Designing an antibody Fv against an Lrp/AsnC family regulator

The target is an Lrp/AsnC family transcriptional regulator from Falsirhodobacter.

Target sequence (residues named without a prefix): MICVFVQFRCAPGKTYEVADAIYDREVVSELYSTSGEWDLMAKVYIPEGSDVGHWLSERLFDIPHIQRTLTTMTFKAF

Starting Fv (heavy chain H: and light chain L:, each numbered sequentially): VH: QVQLQETGGGLVQPGASMKLSCKASGFKYDYGRMYWVRQRPGQGLEWVAWISMDIGIPDYNDKVKGRATITRDTSSNTAYLQMSSLTSEDTAVYYCARRDKGLAYWGQGTTVTVSS VL: DIVLTQTPLTLPVSPGQRATISCRASQSLAFLFGDRLQWYQQKPGQPPKLLVYWATRLASGVPARFSGSGSGTDFTLTIHPVEPEDFATYFCQQSNLKTMTFGGGTKLEIK

Modelled complex:
């Protein structure tokens, strides 16, 4: 499994609606609200050998009211 | 034409193992969780396990942890529930289910009877 | 573990009357955009059928005589008027991201 972190910027007033939809997709392991430029942060496990961008786009990025995303790849957990 | 079909039920002896299958078809998303829920004769509903069909990460009810293994085959969109060390308390109708807000899609169930 | 307690265990009613079934949770079920409580109907020999999701939302194809209400820890399923096909067992259910639990059930019987 590959672990990635995805941050979401949501339309004003829509963060909880986006968070609810993310939960309903049943593909994230953890989801947090965050301060600053980004509204949400998700921890996601992805099958090895996957096209990460395509995998996330099919499962998460079609959710309404997502304005921007940032995916942070990981290499090794300590 | 959303469908779930369970197979693999039957009569088994105490201490034996079983393997149940749930085949899904017609779902908009093939990457959500498959749930197993059982119902003992004349009793209520009890969650047994789920598996993420895409990722393959499972979770189990504590009552079956250590005896249950849930797996999936993405090419056939099928989930499998194996249980070992069966007792009469495992006698139940076993349903698979998929969530869309609540558990909106259920199979017809497969009956497992554990008797000597 | 969240425990769901349904009352009554058995509810005798006549067709045309109102049936009220209660579900109490051991912890609040409030979540982001609503309470994560569902109601199911089950007839003998059949799988459960989803009636209500997120405490108050009617599932597709469910007649308007069914309604869900409540929030936090106290929830109610109401059937009005009761029709002959409504005699069945009703279960409440909560789910979070990992686990789910069901109430013990309420059997709606003809009076």
């Amino acid at each position: 499994m590959i672990c990635v972190f995805v941050q979401f910027r949501c339309a004003p007033g829509k963060t909880y609606e986006v968070a609810d939809a993310i939960y309903d997709r049943e593909v994230v392991s953890e989801l947090y609200s965050t301060s600053g430029e980004w509204d949400l942060m998700a921890k996601v496990y992805i099958p090895e050998g996957s096209d990460v961008g395509h995998w996330l786009s099919e499962r998460l990025f079609d959710i309404p009211h997502i304005q921007r995303t940032l995916t942070t790849m990981t290499f090794k957990a300590f | 034409q959303v469908q779930l079909q369970e197979t693999g039920g039957g009569l088994v002896q105490p201490g034996a193992s079983m393997k149940l299958s749930c085949k899904a078809s017609g779902f908009k998303y093939d990457y959500g969780r498959m749930y197993w829920v059982r119902q003992r004769p004349g009793q209520g509903l009890e969650w047994v396990a789920w598996i993420s069909m895409d990722i393959g990460i499972p979770d189990y009810n504590d009552k079956v942890k250590g005896r249950a293994t849930i797996t999936r085959d993405t090419s056939s969109n099928t989930a499998y529930l194996q249980m070992s060390s069966l007792t009469s308390e495992d006698t139940a109708v076993y349903y698979c289910a998929r969530r869309d807000k609540g558990l909106a899609y259920w199979g017809q169930g497969t009956t497992v009877t554990v008797s000597s | 573990d969240i425990v769901l307690t349904q009352t009554p265990l058995t509810l005798p009613v006549s067709p045309g009357q109102r049936a009220t079934i209660s579900c109490r949770a051991s912890q609040s079920l409030a979540f982001l955009f609503g309470d994560r409580l569902q109601w199911y109907q089950q007839k003998p020999g059949q799988p459960p059928k989803l009636l209500v999701y997120w405490a108050t939302r009617l599932a597709s194809g469910v007649p308007a005589r069914f309604s869900g209400s409540g929030s936090g820890t106290d929830f109610t399923l109401t059937i009005h008027p009761v029709e002959p096909e409504d005699f069945a067992t009703y279960f409440c259910q909560q789910s979070n991201l990992k686990t789910m639990t069901f109430g013990g059930g309420t059997k709606l019987e003809i009076k």

All structures here are models, and calculation, not experiment, decides whether a change helps, hurts or leaves binding alone.

Design 1. H:Y35L replaces a CDR-H1 tyrosine that hydrogen bonds to Glu26, in a target loop. The change is predicted to impair binding severely, and the starting design stays. No reliable pose emerges. Leucine has no hydroxyl to offer the carboxylate, which may explain the loss.

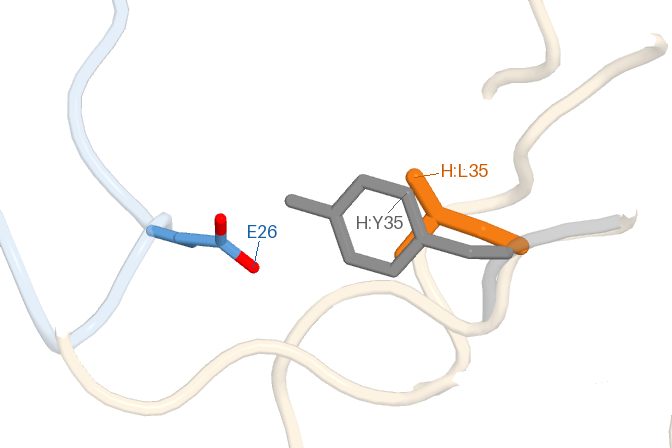
H:Y35L near Glu26, with the old side chain in gray, the new one in orange and the target in blue. The close-ups each come from a single predicted structure, whose polar contacts are dashed; the description keeps to bonds found in a majority of the models.

Design 2. H:Y29F removes the hydroxyl from a CDR-H1 tyrosine that only grazes Arg25 and Asp62. Computed binding is essentially unchanged, and the change is not kept. The phenylalanine rests against Arg25 and a few contacts shift elsewhere, so the hydroxyl seems to matter little in this design.

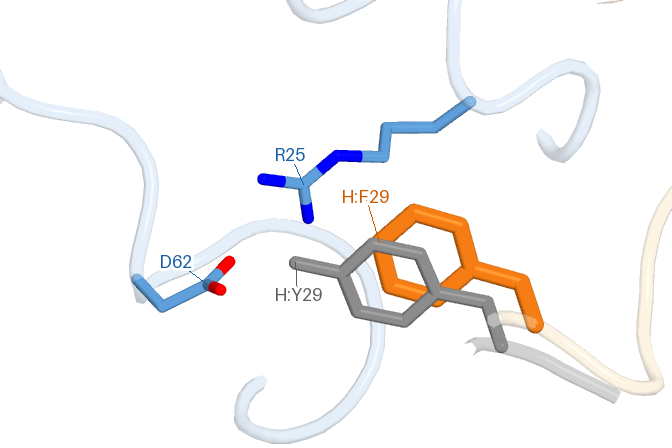
H:Y29F with Arg25 and Asp62.

Design 3. H:I55V shortens a CDR-H2 residue lying against Met1 and Trp55. Alongside it, H:R99K replaces a CDR-H3 arginine that forms salt bridges with Asp24 and Glu26 and hydrogen bonds to the Asp24 backbone. Predicted binding holds steady, and neither change is adopted. Valine keeps Met1, while lysine merely lies against Glu26. The arginine's salt bridges may be worth less than they look, though the two changes could mask each other.

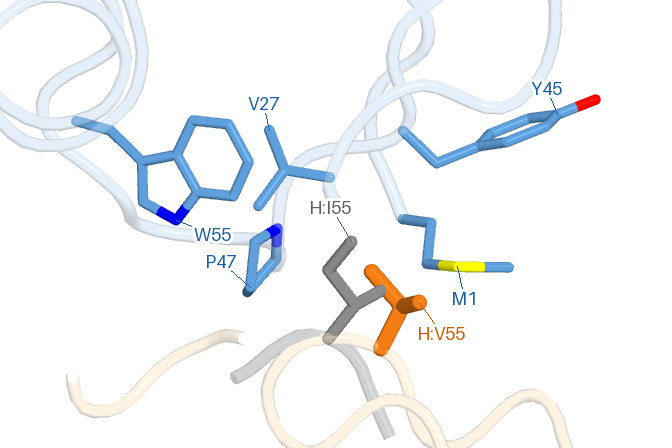
H:I55V with Met1, Val27, Tyr45, Pro47 and Trp55.

Design 4. H:R99N swaps the same arginine, with its salt bridges to Asp24 and Glu26, for a short, neutral amide. The modelled interface improves, making this the best design so far. H:Asn99 hydrogen bonds to both the side chain and backbone of Asp24 and still touches Glu26. The backbones of H:Lys101 and L:Phe33 gain hydrogen bonds to Asp24 and Asp20, respectively, although H:Ile55 loses Trp55. A smaller side chain probably lets the binder's loops settle against this acidic helix.

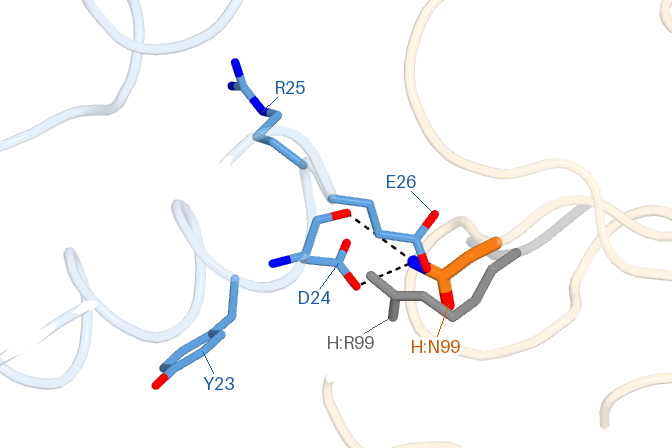
H:R99N with Tyr23, Asp24, Arg25 and Glu26.

Design 5. H:Y35L is tried again, now with H:Asn99 in place and the tyrosine both bonding to and pressing against Glu26. Computed binding drops sharply, and design 4 stands. Once more the model yields no trustworthy pose. The same result in both backgrounds suggests that this tyrosine anchors the interface.

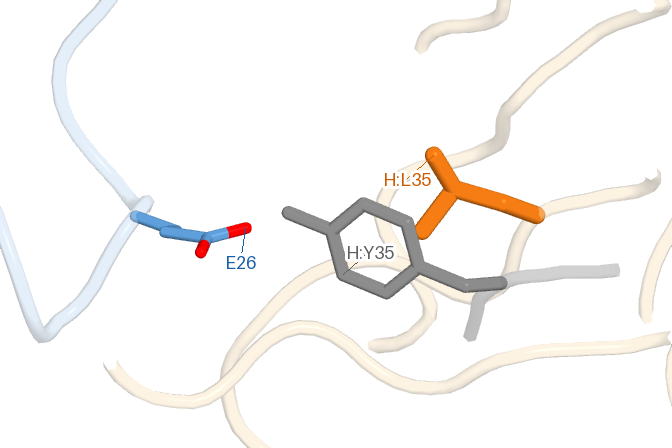
H:Y35L beside Glu26.

Design 6. H:Y31F alters a CDR-H1 ring that sits against Arg25, Val27 and Arg59, while L:L97F enlarges a CDR-L3 residue touching Tyr23. The pair is predicted to bind more tightly, and both changes are carried forward. H:Phe31 keeps the tyrosine's partners, and L:Phe97 reaches beyond Tyr23 to Val28 and Ser29, at the start of a strand. That wider coverage is a plausible source of the gain, but neither change is tested alone.

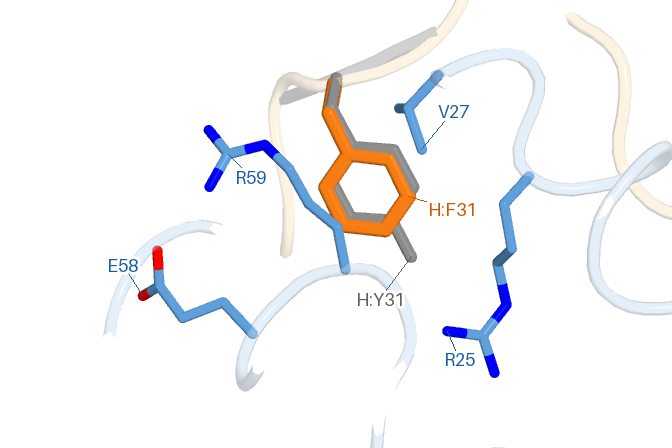
H:Y31F with Arg25, Val27, Glu58 and Arg59.

Design 7. H:N99K puts a positive charge in place of the asparagine that hydrogen bonds to Asp24. The calculation strongly disfavors it, so asparagine stays. Lysine forms a salt bridge with Glu26 but loses the bonds to Asp24. Matching the target's charge apparently cannot replace a short, well-placed polar group.

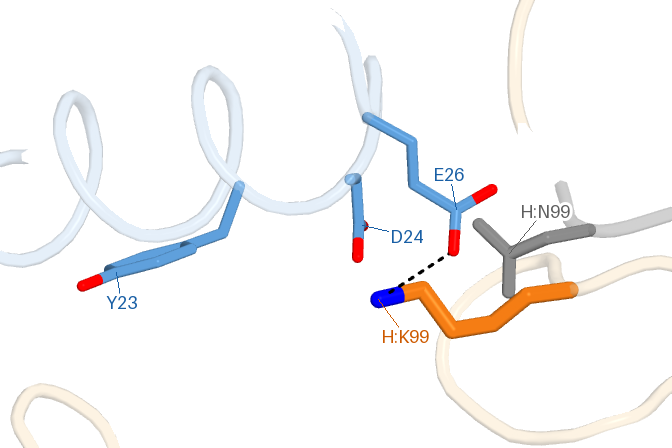
H:N99K with Tyr23, Asp24 and Glu26.

Design 8. H:N99R restores the original arginine, again replacing the amide that holds Asp24. Computed binding goes down, and the change is dropped. Arginine makes a salt bridge with Asp24 and a hydrogen bond to the Tyr23 backbone. Retaining a hold on Asp24 may be why it costs less than lysine here, but both long side chains seem to fit less well than asparagine.

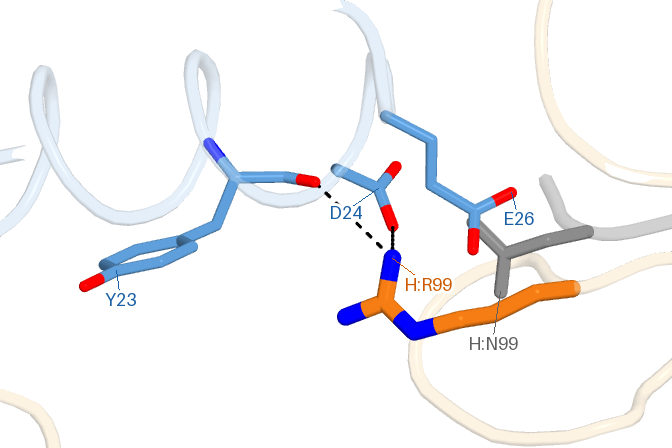
H:N99R with Tyr23, Asp24 and Glu26.

Design 9. H:K101N changes a CDR-H3 residue whose backbone hydrogen bonds to Asp24. This design is predicted to bind more weakly and is set aside. The backbone bond survives, so the contacts do not explain the result. Losing a positive charge near an acidic surface is one possibility.

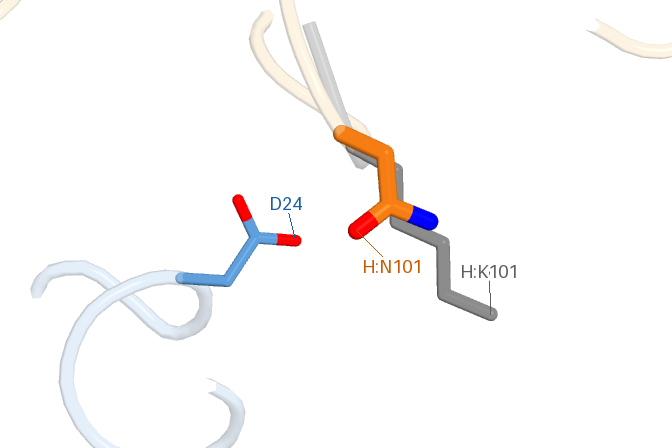
H:K101N beside Asp24.

Design 10. H:D54Q replaces a CDR-H2 aspartate that lies against Trp55 and forms a salt bridge with Arg59, both on one target helix. The modelled interface deteriorates, and aspartate is retained. Glutamine still touches Trp55 and finds a hydrogen bond to the Tyr45 backbone, but the salt bridge is gone and H:Ile55 loses Met1. The charge pair is probably worth more than the new bond.

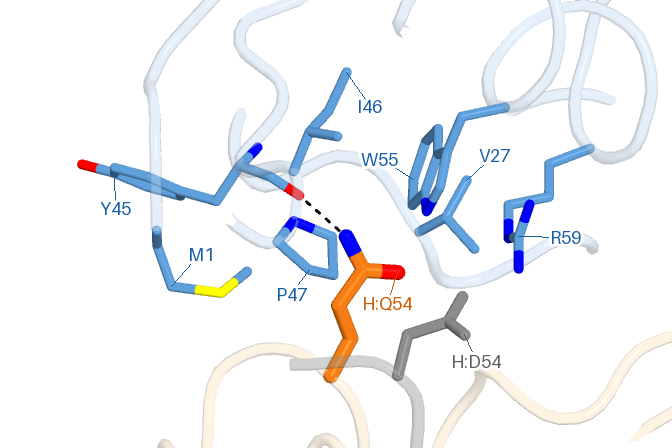
H:D54Q with Met1, Val27, Tyr45, Ile46, Pro47, Trp55 and Arg59.

Design 11. L:R36I exchanges a CDR-L1 arginine, salt-bridged to Asp20, for a branched hydrophobic residue. Computed binding goes up, and this becomes the best design so far. Isoleucine packs against Tyr23, and its neighbors rearrange: L:Leu32 leaves Tyr16 for Leu31 and Ser33, L:Phe33 loses its packing with Asp20, and L:Phe97 gains Glu30. An exposed salt bridge often contributes little because it competes with water, so covering Tyr23 and the nearby strand is likely the better trade.

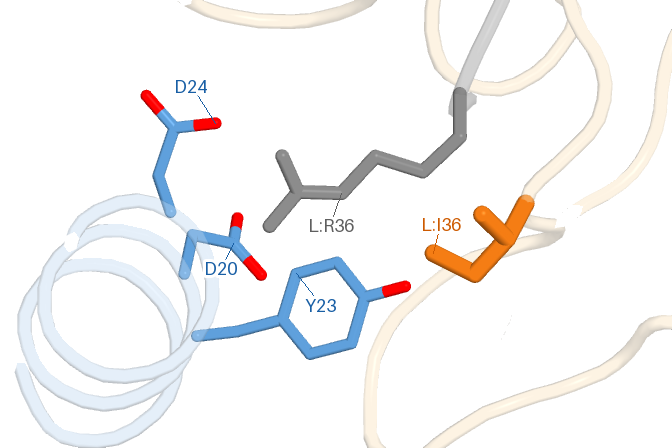
L:R36I with Asp20, Tyr23 and Asp24.

Design 12. L:F97I removes the ring that now spans Tyr23 and the stretch from Val28 to Leu31. It is predicted to impair binding, and phenylalanine stays. Of those partners, isoleucine keeps only Ser29. Hydrophobicity alone seems insufficient, as the site appears to need a broad ring that reaches from helix to strand.

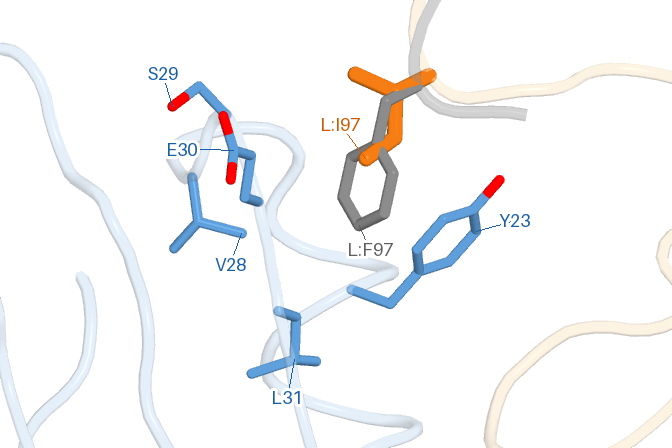
L:F97I with Tyr23, Val28, Ser29, Glu30 and Leu31.

Design 13. H:F31Q puts a flexible polar side chain where the ring meets Arg25, Val27 and Arg59. The change is disfavored by the calculation and discarded. Glutamine only brushes Glu58, and H:Tyr29 loses its packing with Arg25. Tyrosine and phenylalanine both cover this patch, probably because a flat ring lies well against valine and the long arginine side chains.

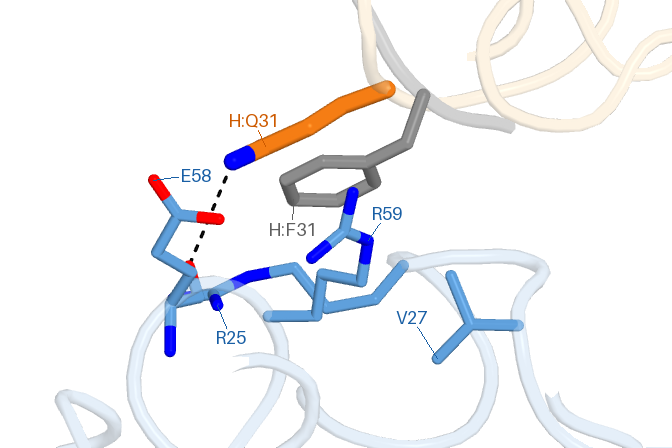
H:F31Q with Arg25, Val27, Glu58 and Arg59.

Design 14. H:D54N neutralizes the aspartate paired with Arg59, and L:F97Q replaces the ring covering Tyr23 and Val28 to Leu31. Together they are predicted to bind far more weakly, so design 11 remains in place. The binder shifts on the target, and both new residues make only glancing contacts. The damage cannot be divided between them, though it agrees with the separate losses at these positions in designs 10 and 12.

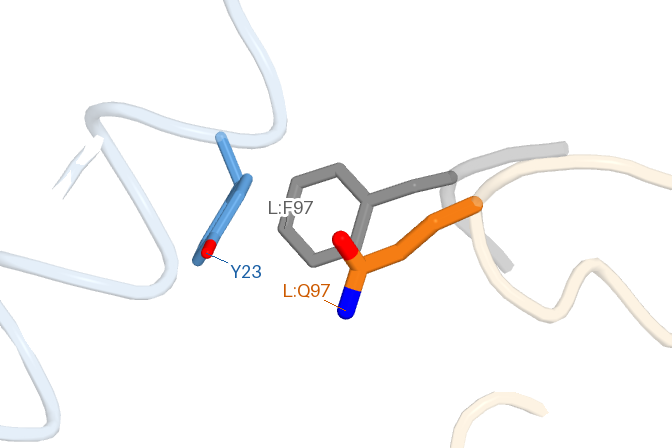
L:F97Q near Tyr23, with the previous binder superposed on the new pose.

Design 15. H:G32A adds a methyl group to a CDR-H1 glycine that lightly touches Arg25, Glu26 and Val27. Computed binding falls, and glycine is kept. Alanine just grazes Glu26, and the contacts offer no clear explanation. The loop may need glycine's small size or backbone freedom beside H:Arg33, whose backbone bonds to Glu26.

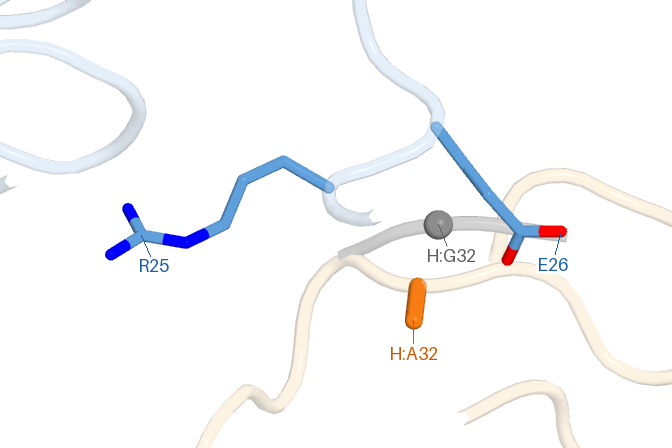
H:G32A with Arg25 and Glu26.

Design 16. H:I55W places a large aromatic residue where isoleucine rests on Met1 and Pro47. The modelled interface gets worse, and the change is left out. Tryptophan keeps both partners, packs against Tyr45 and hydrogen bonds to its backbone, so lost contacts are not the reason. Its bulk may be awkward to fit, which would agree with the smaller valine being tolerated as part of design 3.

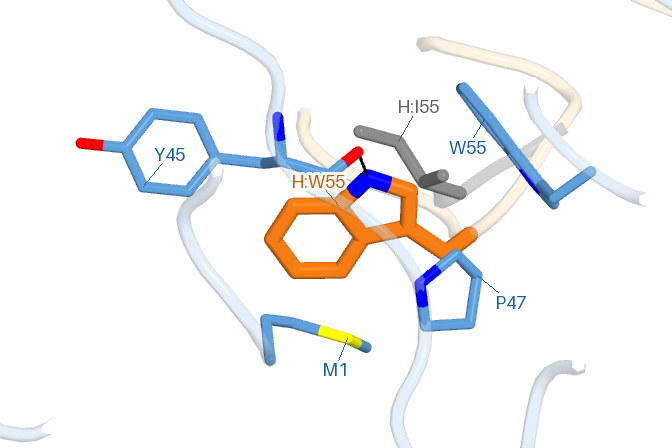
H:I55W with Met1, Tyr45, Pro47 and Trp55.

The best design overall is design 11, which carries H:Y31F, H:R99N, L:R36I and L:L97F. It is predicted to bind far more tightly than the starting Fv, with a confidently modelled interface.

Final sequence: VH: QVQLQETGGGLVQPGASMKLSCKASGFKYDFGRMYWVRQRPGQGLEWVAWISMDIGIPDYNDKVKGRATITRDTSSNTAYLQMSSLTSEDTAVYYCARNDKGLAYWGQGTTVTVSS VL: DIVLTQTPLTLPVSPGQRATISCRASQSLAFLFGDILQWYQQKPGQPPKLLVYWATRLASGVPARFSGSGSGTDFTLTIHPVEPEDFATYFCQQSNFKTMTFGGGTKLEIK

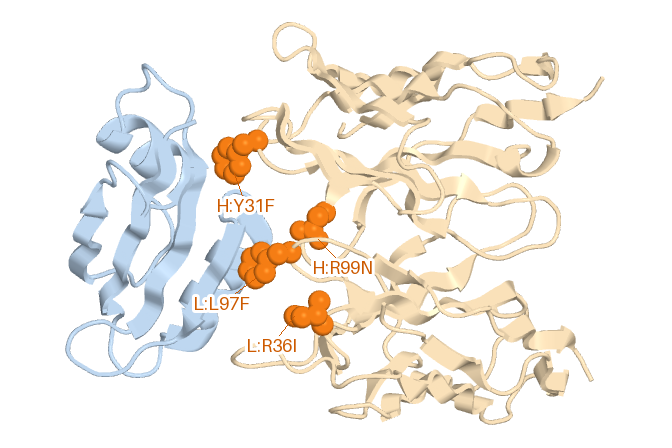
The final complex, with the target in pale blue, the binder in pale orange and the side chains that differ from the start as orange spheres.

The predictions favor a binder that holds Asp24 and Glu26 with well-placed hydrogen bonds. That means tyrosine at H:35 and the backbone of H:Arg33 for Glu26, and a short amide at H:99 with the backbone of H:Lys101 for Asp24. Nearby, they favor an aromatic ring at H:31 over Arg25, Val27 and Arg59, aspartate at H:54 to pair with Arg59, and a modest aliphatic residue at H:55 against Met1 and Pro47.

On the light chain, the calculations favor hydrophobic cover for Tyr23, with isoleucine at L:36 and a phenylalanine at L:97 that extends to the neighboring strand. In the final model L:Phe31 and L:Trp54 also meet Tyr23, while L:Arg57 supplies a salt bridge to Asp20.

The predictions argue against leucine at H:35, long cations at H:99, removing the charge at H:54 or H:101, giving up the rings at H:31 or L:97, and adding bulk at H:32 or H:55. Although the central patch of this target is acidic, a side chain's fit appears to count for more there than an extra salt bridge.